Fitting a nanobody to a Carnobacterium helix-turn-helix regulator

This site on a helix-turn-helix transcriptional regulator from Carnobacterium puts aliphatic side chains next to charged groups and exposed loop backbone. A binder has to cover the greasy surface without stranding the polar atoms around it, which give up water when a protein arrives. All the structures and binding outcomes here come from prediction rather than experiment.

The target sequence is MIESFAEKVERRLSDKGMTNYFLAKKLGISPSYLSEILNGKKLAIEQRVKIAEYLEFKLEIADVRKPLNVKGKEVAR

The starting nanobody (VHH) is QVQLQESGGGLVQAGGSLRLSCAASGYISGISSAGWYRQAPGKEREFVAAIISSGLTFYADSVKGRFTISRDNAKNTVYLQMNSLKPEDTAVYYCAAVLLSSPEKDYWGQGTQVTVSS

Here is the predicted structure of the unmutated complex.
């Protein structure tokens, strides 16, 4: 299976000994917004680029794709 | 309240070109990043192209080399130049944007139909 954007982020944070909270503070965004990005609830293309740059991983096209099930209903996957 | 409106869709023969526009209406301080998505009947909405505040662009492999995203910040408008169109490009095209004044919100347009005949 292909590693998701969220999985890449979590792996790189673990490798660098950083928390999600620390990352949010470095990006200048709220921790809840970062959570929404990682859960695929937000478009956030610019933030995904900044995250990949900060955590030093290659941003792939799949990482900027928005989940398609956001019309008032959330999908738990 | 901010609204995005797509225009420029229509019917075109394969190999032809169209230019889509997405204009933000209402009071805004500017567009931070924007993108184009498309949805064909019976399929999931898919990513087409995006541009961020630095000017960096991203394209789906299926459109690379044929489509160009751009923007005019003075007009709060985002464009998608679509060249060498194929029947597979037939879809409703949606623009999406993140605004400088509301960086944690996504805005979506209503969509414009693009139909490419063989």
């Amino acid at each position: 299976m292909i590693e998701s954007f969220a999985e890449k982020v979590e792996r790189r944070l673990s490798d660098k000994g950083m928390t999600n909270y620390f990352l949010a503070k470095k990006l200048g965004i709220s921790p809840s917004y970062l959570s929404e990005i990682l859960n695929g609830k937000k478009l956030a293309i610019e933030q995904r680029v900044k995250i990949a740059e900060y955590l030093e991983f290659k941003l792939e096209i799949a990482d900027v794709r928005k989940p398609l099930n956001v019309k008032g209903k959330e999908v738990a996957r | 309240q901010v609204q995005l409106q797509e225009s420029g869709g229509g019917l075109v023969q394969a190999g032809g070109s169209l230019r889509l526009s997405c204009a933000a209406s209402g009071y805004i301080s500017g567009i931070s990043s924007a993108g184009w998505y498309r949805q064909a009947p019976g399929k999931e909405r898919e990513f087409v192209a995006a541009i961020i505040s630095s000017g960096l662009t991203f394209y789906a492999d299926s459109v690379k080399g044929r489509f160009t995203i751009s923007r005019d910040n003075a007009k709060n408008t985002v464009y998608l130049q679509m060249n060498s169109l194929k029947p597979e490009d037939t879809a409703v095209y949606y623009c999406a944007a993140v605004l400088l004044s509301s960086p944690e919100k996504d805005y979506w347009g209503q969509g414009t139909q693009v139909t490419v005949s063989s």

Numbering is sequential along each chain, with no antibody scheme. In the starting model, the binder's CDR2 lies over target Ile45, Glu46 and Val49, while CDR3 meets target Tyr33, Lys42 and Leu43. The framework also takes part, with Tyr37 against target Leu43 and Phe47 against target Ile61, Val64 and Arg65. Each variant is made from, and compared with, the best design so far, called the baseline.

The first mutation is E104W in CDR3, where Glu104 rests on target Tyr33 and makes a backbone hydrogen bond to target Lys42. The modelled interaction gets weaker, and the starting design stays. The variant has no reliable placement, so it is only a guess that the indole is too bulky or the acid is missed.

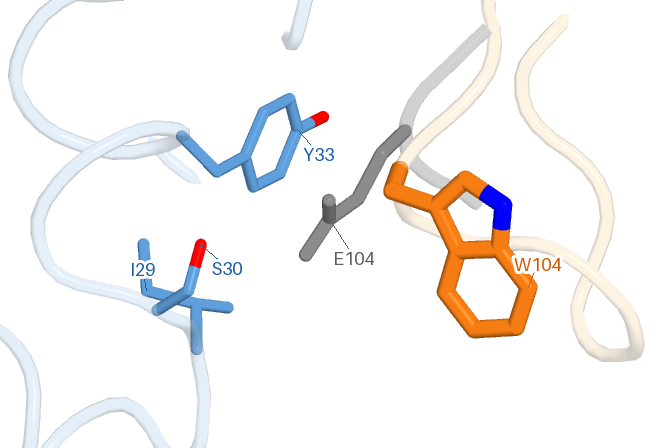
E104W near target Ile29, Ser30 and Tyr33, with the old side chain gray, the new one orange and target residues blue. Each close-up shows one of several predicted models, with close polar atoms joined by dashes; the discussion ignores those that don't recur across predictions.

In CDR2, I52K replaces an isoleucine that lies against target Ile45, Glu46 and Val49. Predicted affinity is lower, and Ile52 is kept. No dependable binding arrangement emerges. A lysine might in principle pair with target Glu46, but the cost of putting a charge among aliphatic groups probably outweighs that.

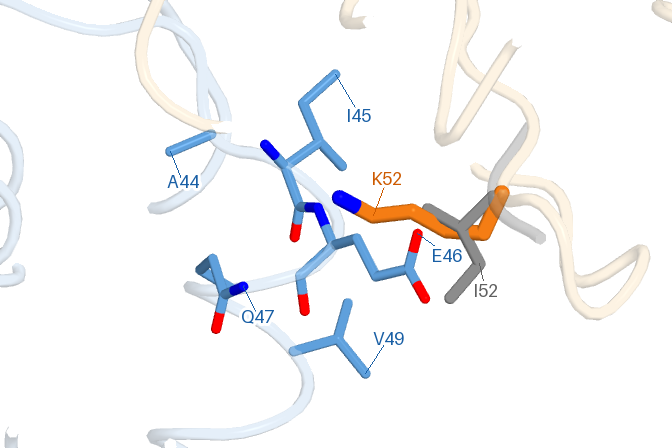
I52K, laid onto the earlier design's pose, beside target Ile45, Glu46 and Val49.

K105E reverses the charge of a CDR3 lysine that has no consistent contact with the target. This variant is a better predicted binder and becomes the baseline. Glu105 forms a salt bridge with target Lys42, so the likely gain is an attraction where two positive charges were neighbors.

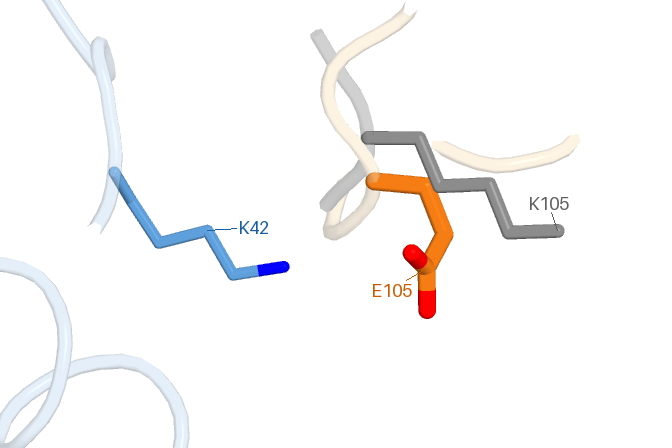
K105E shown with target Lys42.

A50Y enlarges a CDR2 alanine that only grazes target Ile45 in this baseline. The change is computed to be favorable and is carried forward. Tyr50 lies against that isoleucine, while two hydrogen bonds disappear elsewhere, from binder Ser32 to target Glu46 and from the backbone of binder Pro103 to target Tyr33. Fuller burial of the hydrophobic surface apparently more than pays for them.

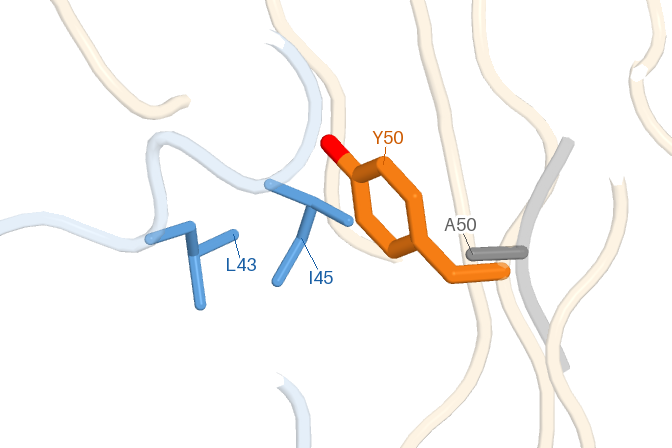
A50Y beside target Leu43 and Ile45.

The next variant pairs Y50F with E105D, taking the hydroxyl off the ring on target Ile45 and shortening the acid that pairs with target Lys42. It is a poorer predicted binder, and neither mutation is kept. Phe50 still meets the isoleucine and Asp105 still makes the salt bridge, so the contacts do not explain the loss. Either mutation, or both, could be responsible.

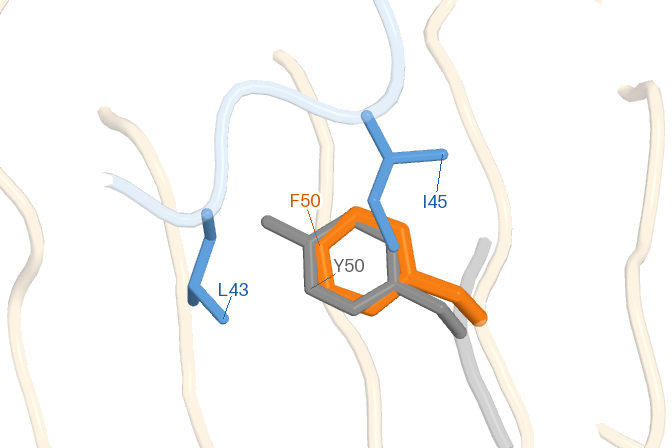
Y50F beside target Leu43 and Ile45.

I52V and D106K come together. Binder Ile52 now touches target Ile45 and Glu46, while Asp106 in CDR3 sits against target Lys42 and Leu43 and hydrogen bonds to the latter's backbone. Predicted affinity is far lower, and the baseline stands. The complex cannot be placed with confidence. A new positive charge beside target Lys42 is a plausible cause, but its effect cannot be separated from that of the smaller valine.

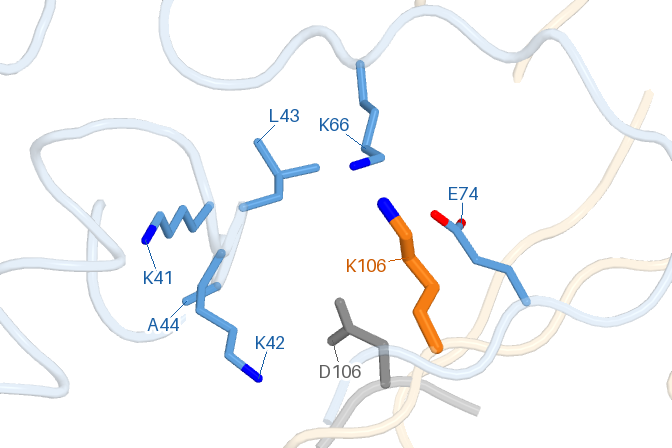
D106K with target residues including Lys41, Lys42, Leu43 and Ala44.

Y59S removes a CDR2 ring that just brushes target Ile61. Predicted affinity is essentially unchanged, and the baseline keeps Tyr59. Ser59 makes the same marginal contact, which suggests that the ring contributes little to this interface.

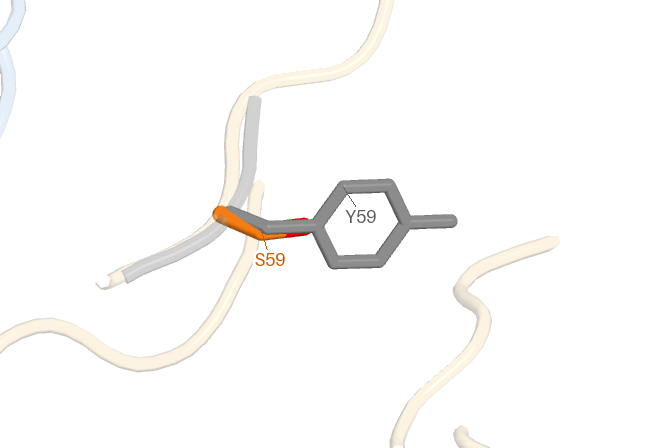
Y59S, with no target residue close enough to be drawn.

E104I puts a branched hydrocarbon in place of binder Glu104. In the present baseline, the glutamate hydrogen bonds to both the side chain and backbone of target Ser30, besides its contacts with target Tyr33 and Lys42. The modelled interaction gets much weaker, and the mutation is dropped. There is no trustworthy pose to inspect, but an isoleucine side chain cannot make those bonds to the serine, and its branching may also strain the loop.

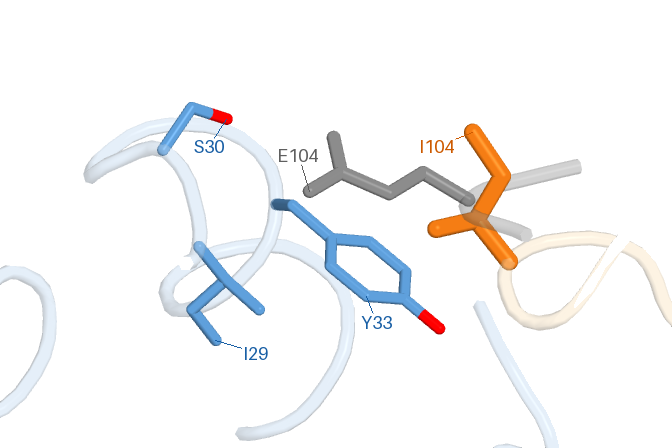
E104I near target Ile29, Ser30 and Tyr33.

D106Q substitutes a longer, neutral amide for the aspartate that lies along target Lys42 and bonds to the backbone of target Leu43. This is computed to be strongly unfavorable, so Asp106 stays. The variant finds no convincing position on the target. Since glutamine can still hydrogen bond, the position probably depends on aspartate's charge, its short reach, or both.

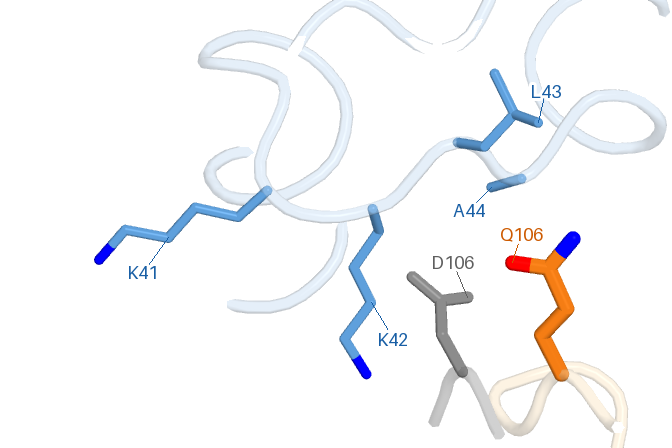
D106Q alongside target Lys41, Lys42, Leu43 and Ala44.

I52Y with Y59N alters both the isoleucine on target Ile45 and Glu46 and the tyrosine at the edge of target Ile61. The result is a much poorer predicted binder and is set aside. Its binding geometry is uncertain. Because binder position 59 tolerates serine, crowding by the new ring at 52 is the likelier cause, although neither mutation is tested alone.

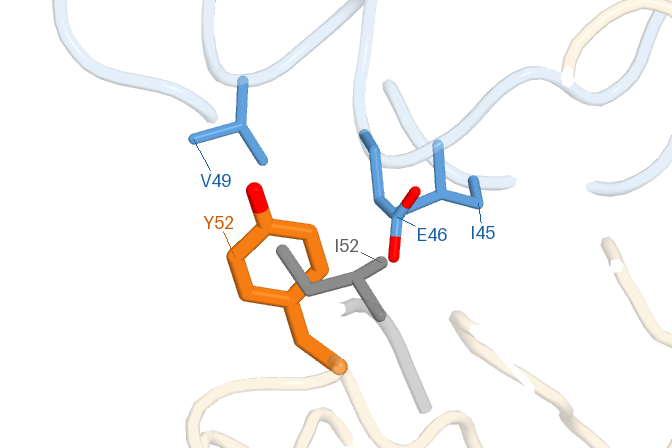
I52Y beside target Ile45, Glu46 and Val49.

Another variant combines Y50A, which takes the ring off target Ile45, with S53D, at a CDR2 serine that hydrogen bonds to target Glu46 through both backbone and side chain. Predicted affinity is much lower, leaving the baseline as it is. No clear pose results. The alanine undoes an earlier gain and the aspartate would face another acid, so both may contribute.

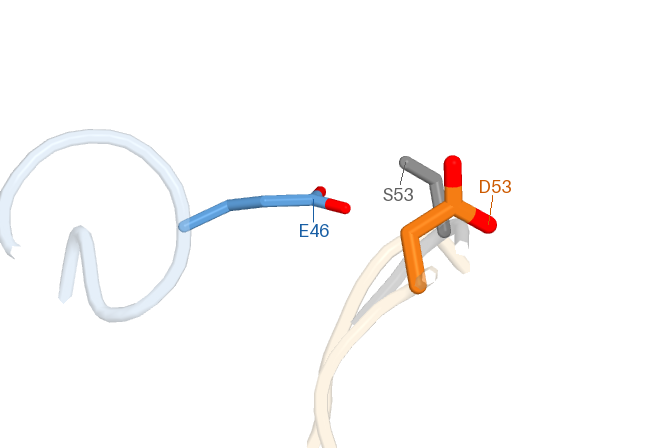
S53D shown with target Glu46.

In CDR1, S33K places a long, positive side chain where a serine lightly touches target Glu46. The modelled interaction gets far weaker, and Ser33 is retained. The model offers no reliable complex in which to look for a salt bridge. There may simply be too little room for lysine, whatever the attraction of the nearby acid.

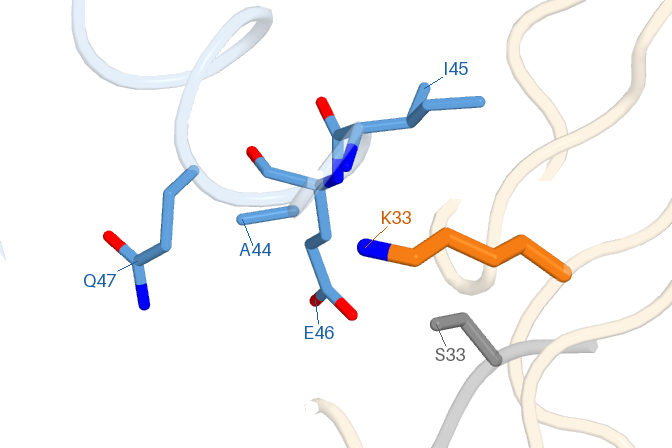
S33K near target Ala44, Ile45, Glu46 and Gln47.

E104Y exchanges the glutamate that contacts target Ser30, Tyr33 and Lys42 for a phenol. The mutation is computed to be unfavorable and is not kept. Tyr104 lies against target Ile29 and Tyr33 and preserves the bonds to target Lys42 and the Ser30 backbone, but the bond to that serine's side chain is gone. With tryptophan and isoleucine also losing ground, the position seems to prefer a flexible polar acid to added hydrophobic surface.

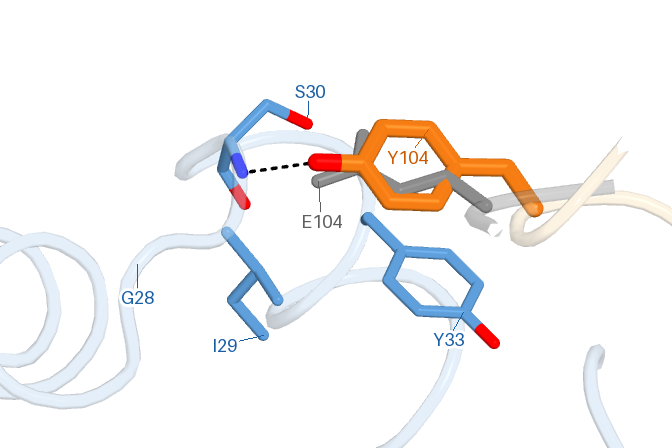
E104Y near target Gly28, Ile29, Ser30 and Tyr33.

S32N and F58W are made together. Ser32 in CDR1 only skims target Glu46, whereas Phe58 in CDR2 covers target Ile45, Val49, Ile61 and Val64. Predicted affinity is higher, and both mutations enter the baseline. Asn32 remains peripheral and Trp58 covers the same residues as the phenylalanine. Elsewhere, binder Ile52 regains target Val49, and binder Pro103 recovers its backbone hydrogen bond to target Tyr33. The larger ring may fill the patch better, but the pairing leaves the credit unassigned.

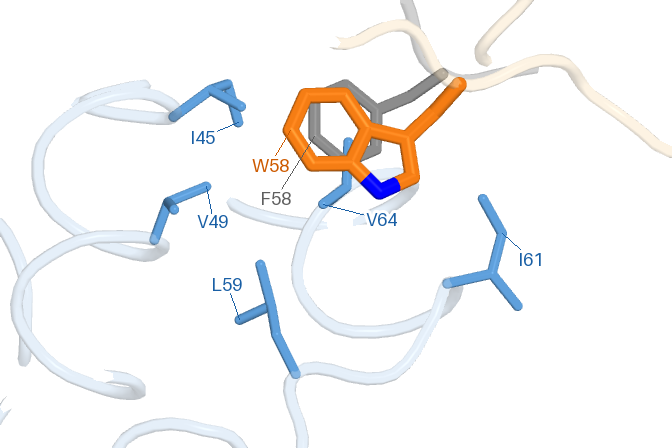
F58W among target Ile45, Val49, Leu59, Ile61 and Val64.

Y50K trades the aromatic ring on target Ile45 for a flexible chain ending in a charge. This is a far poorer predicted binder, so Tyr50 remains. The variant cannot be positioned reliably. As with lysine at binder position 52, the likely problem is bringing a charge onto hydrophobic surface, here with the loss of the ring as well.

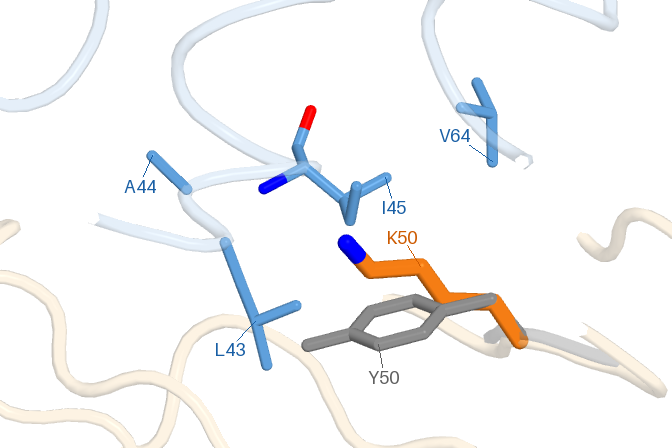
Y50K, laid onto the earlier design's pose, near target Leu43, Ala44, Ile45 and Val64.

N32T changes the CDR1 asparagine that sits at the fringe of target Glu46. The modelled interaction is about as strong as before, and the baseline keeps Asn32. Thr32 is just as loosely engaged, consistent with a rim position that accepts different small polar residues.

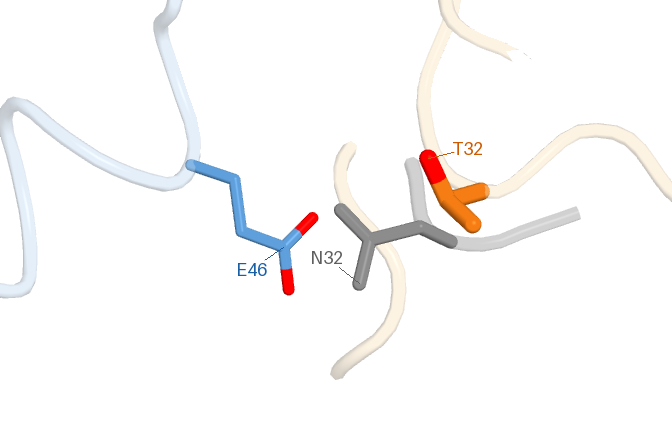
N32T shown with target Glu46.

The best design overall carries S32N, A50Y, F58W and K105E. It is a far better predicted binder than the starting nanobody, although its interface is modelled with only moderate confidence.

Its sequence is QVQLQESGGGLVQAGGSLRLSCAASGYISGINSAGWYRQAPGKEREFVAYIISSGLTWYADSVKGRFTISRDNAKNTVYLQMNSLKPEDTAVYYCAAVLLSSPEEDYWGQGTQVTVSS

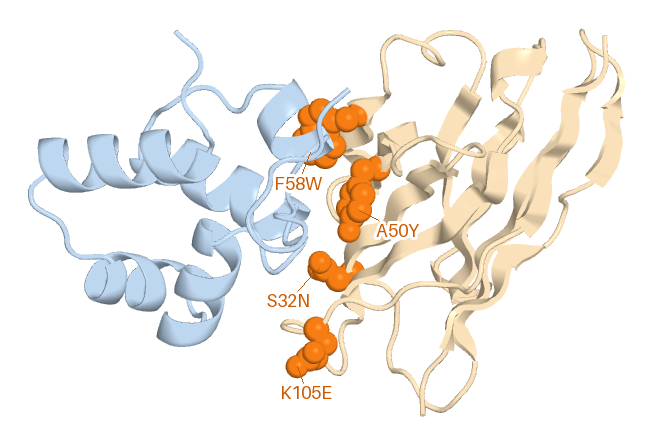
The whole final complex, with the target pale blue, the binder pale orange and side chains that differ from the start as orange spheres.

The predictions favor a binder that covers the target's aliphatic patch of Ile45, Val49, Ile61 and Val64 with well-fitted, largely nonpolar CDR2 side chains: tyrosine at 50, isoleucine at 52 and a large aromatic at 58, with tryptophan supported only as part of a pair. Framework aromatics extend the cover, with Phe47 on target Val64 and Arg65, and Tyr37 and Trp108 on target Leu43. Target Glu46 is met by neutral hydrogen bonds from binder Ser53.

In CDR3, the predictions favor a run of acids following the backbone bond from Pro103 to target Tyr33. Glu104 bonds to target Ser30, Glu105 pairs with target Lys42, and Asp106 holds the backbone of target Leu43. Binder positions 32 and 59 appear to allow some latitude. The models argue against lysine at binder positions 33, 50 and 52, aromatic or aliphatic replacements for Glu104, and even glutamine for Asp106. On the less direct evidence of paired mutations, they also discourage resizing binder Ile52, placing an acid at 53 or putting a positive charge at 106.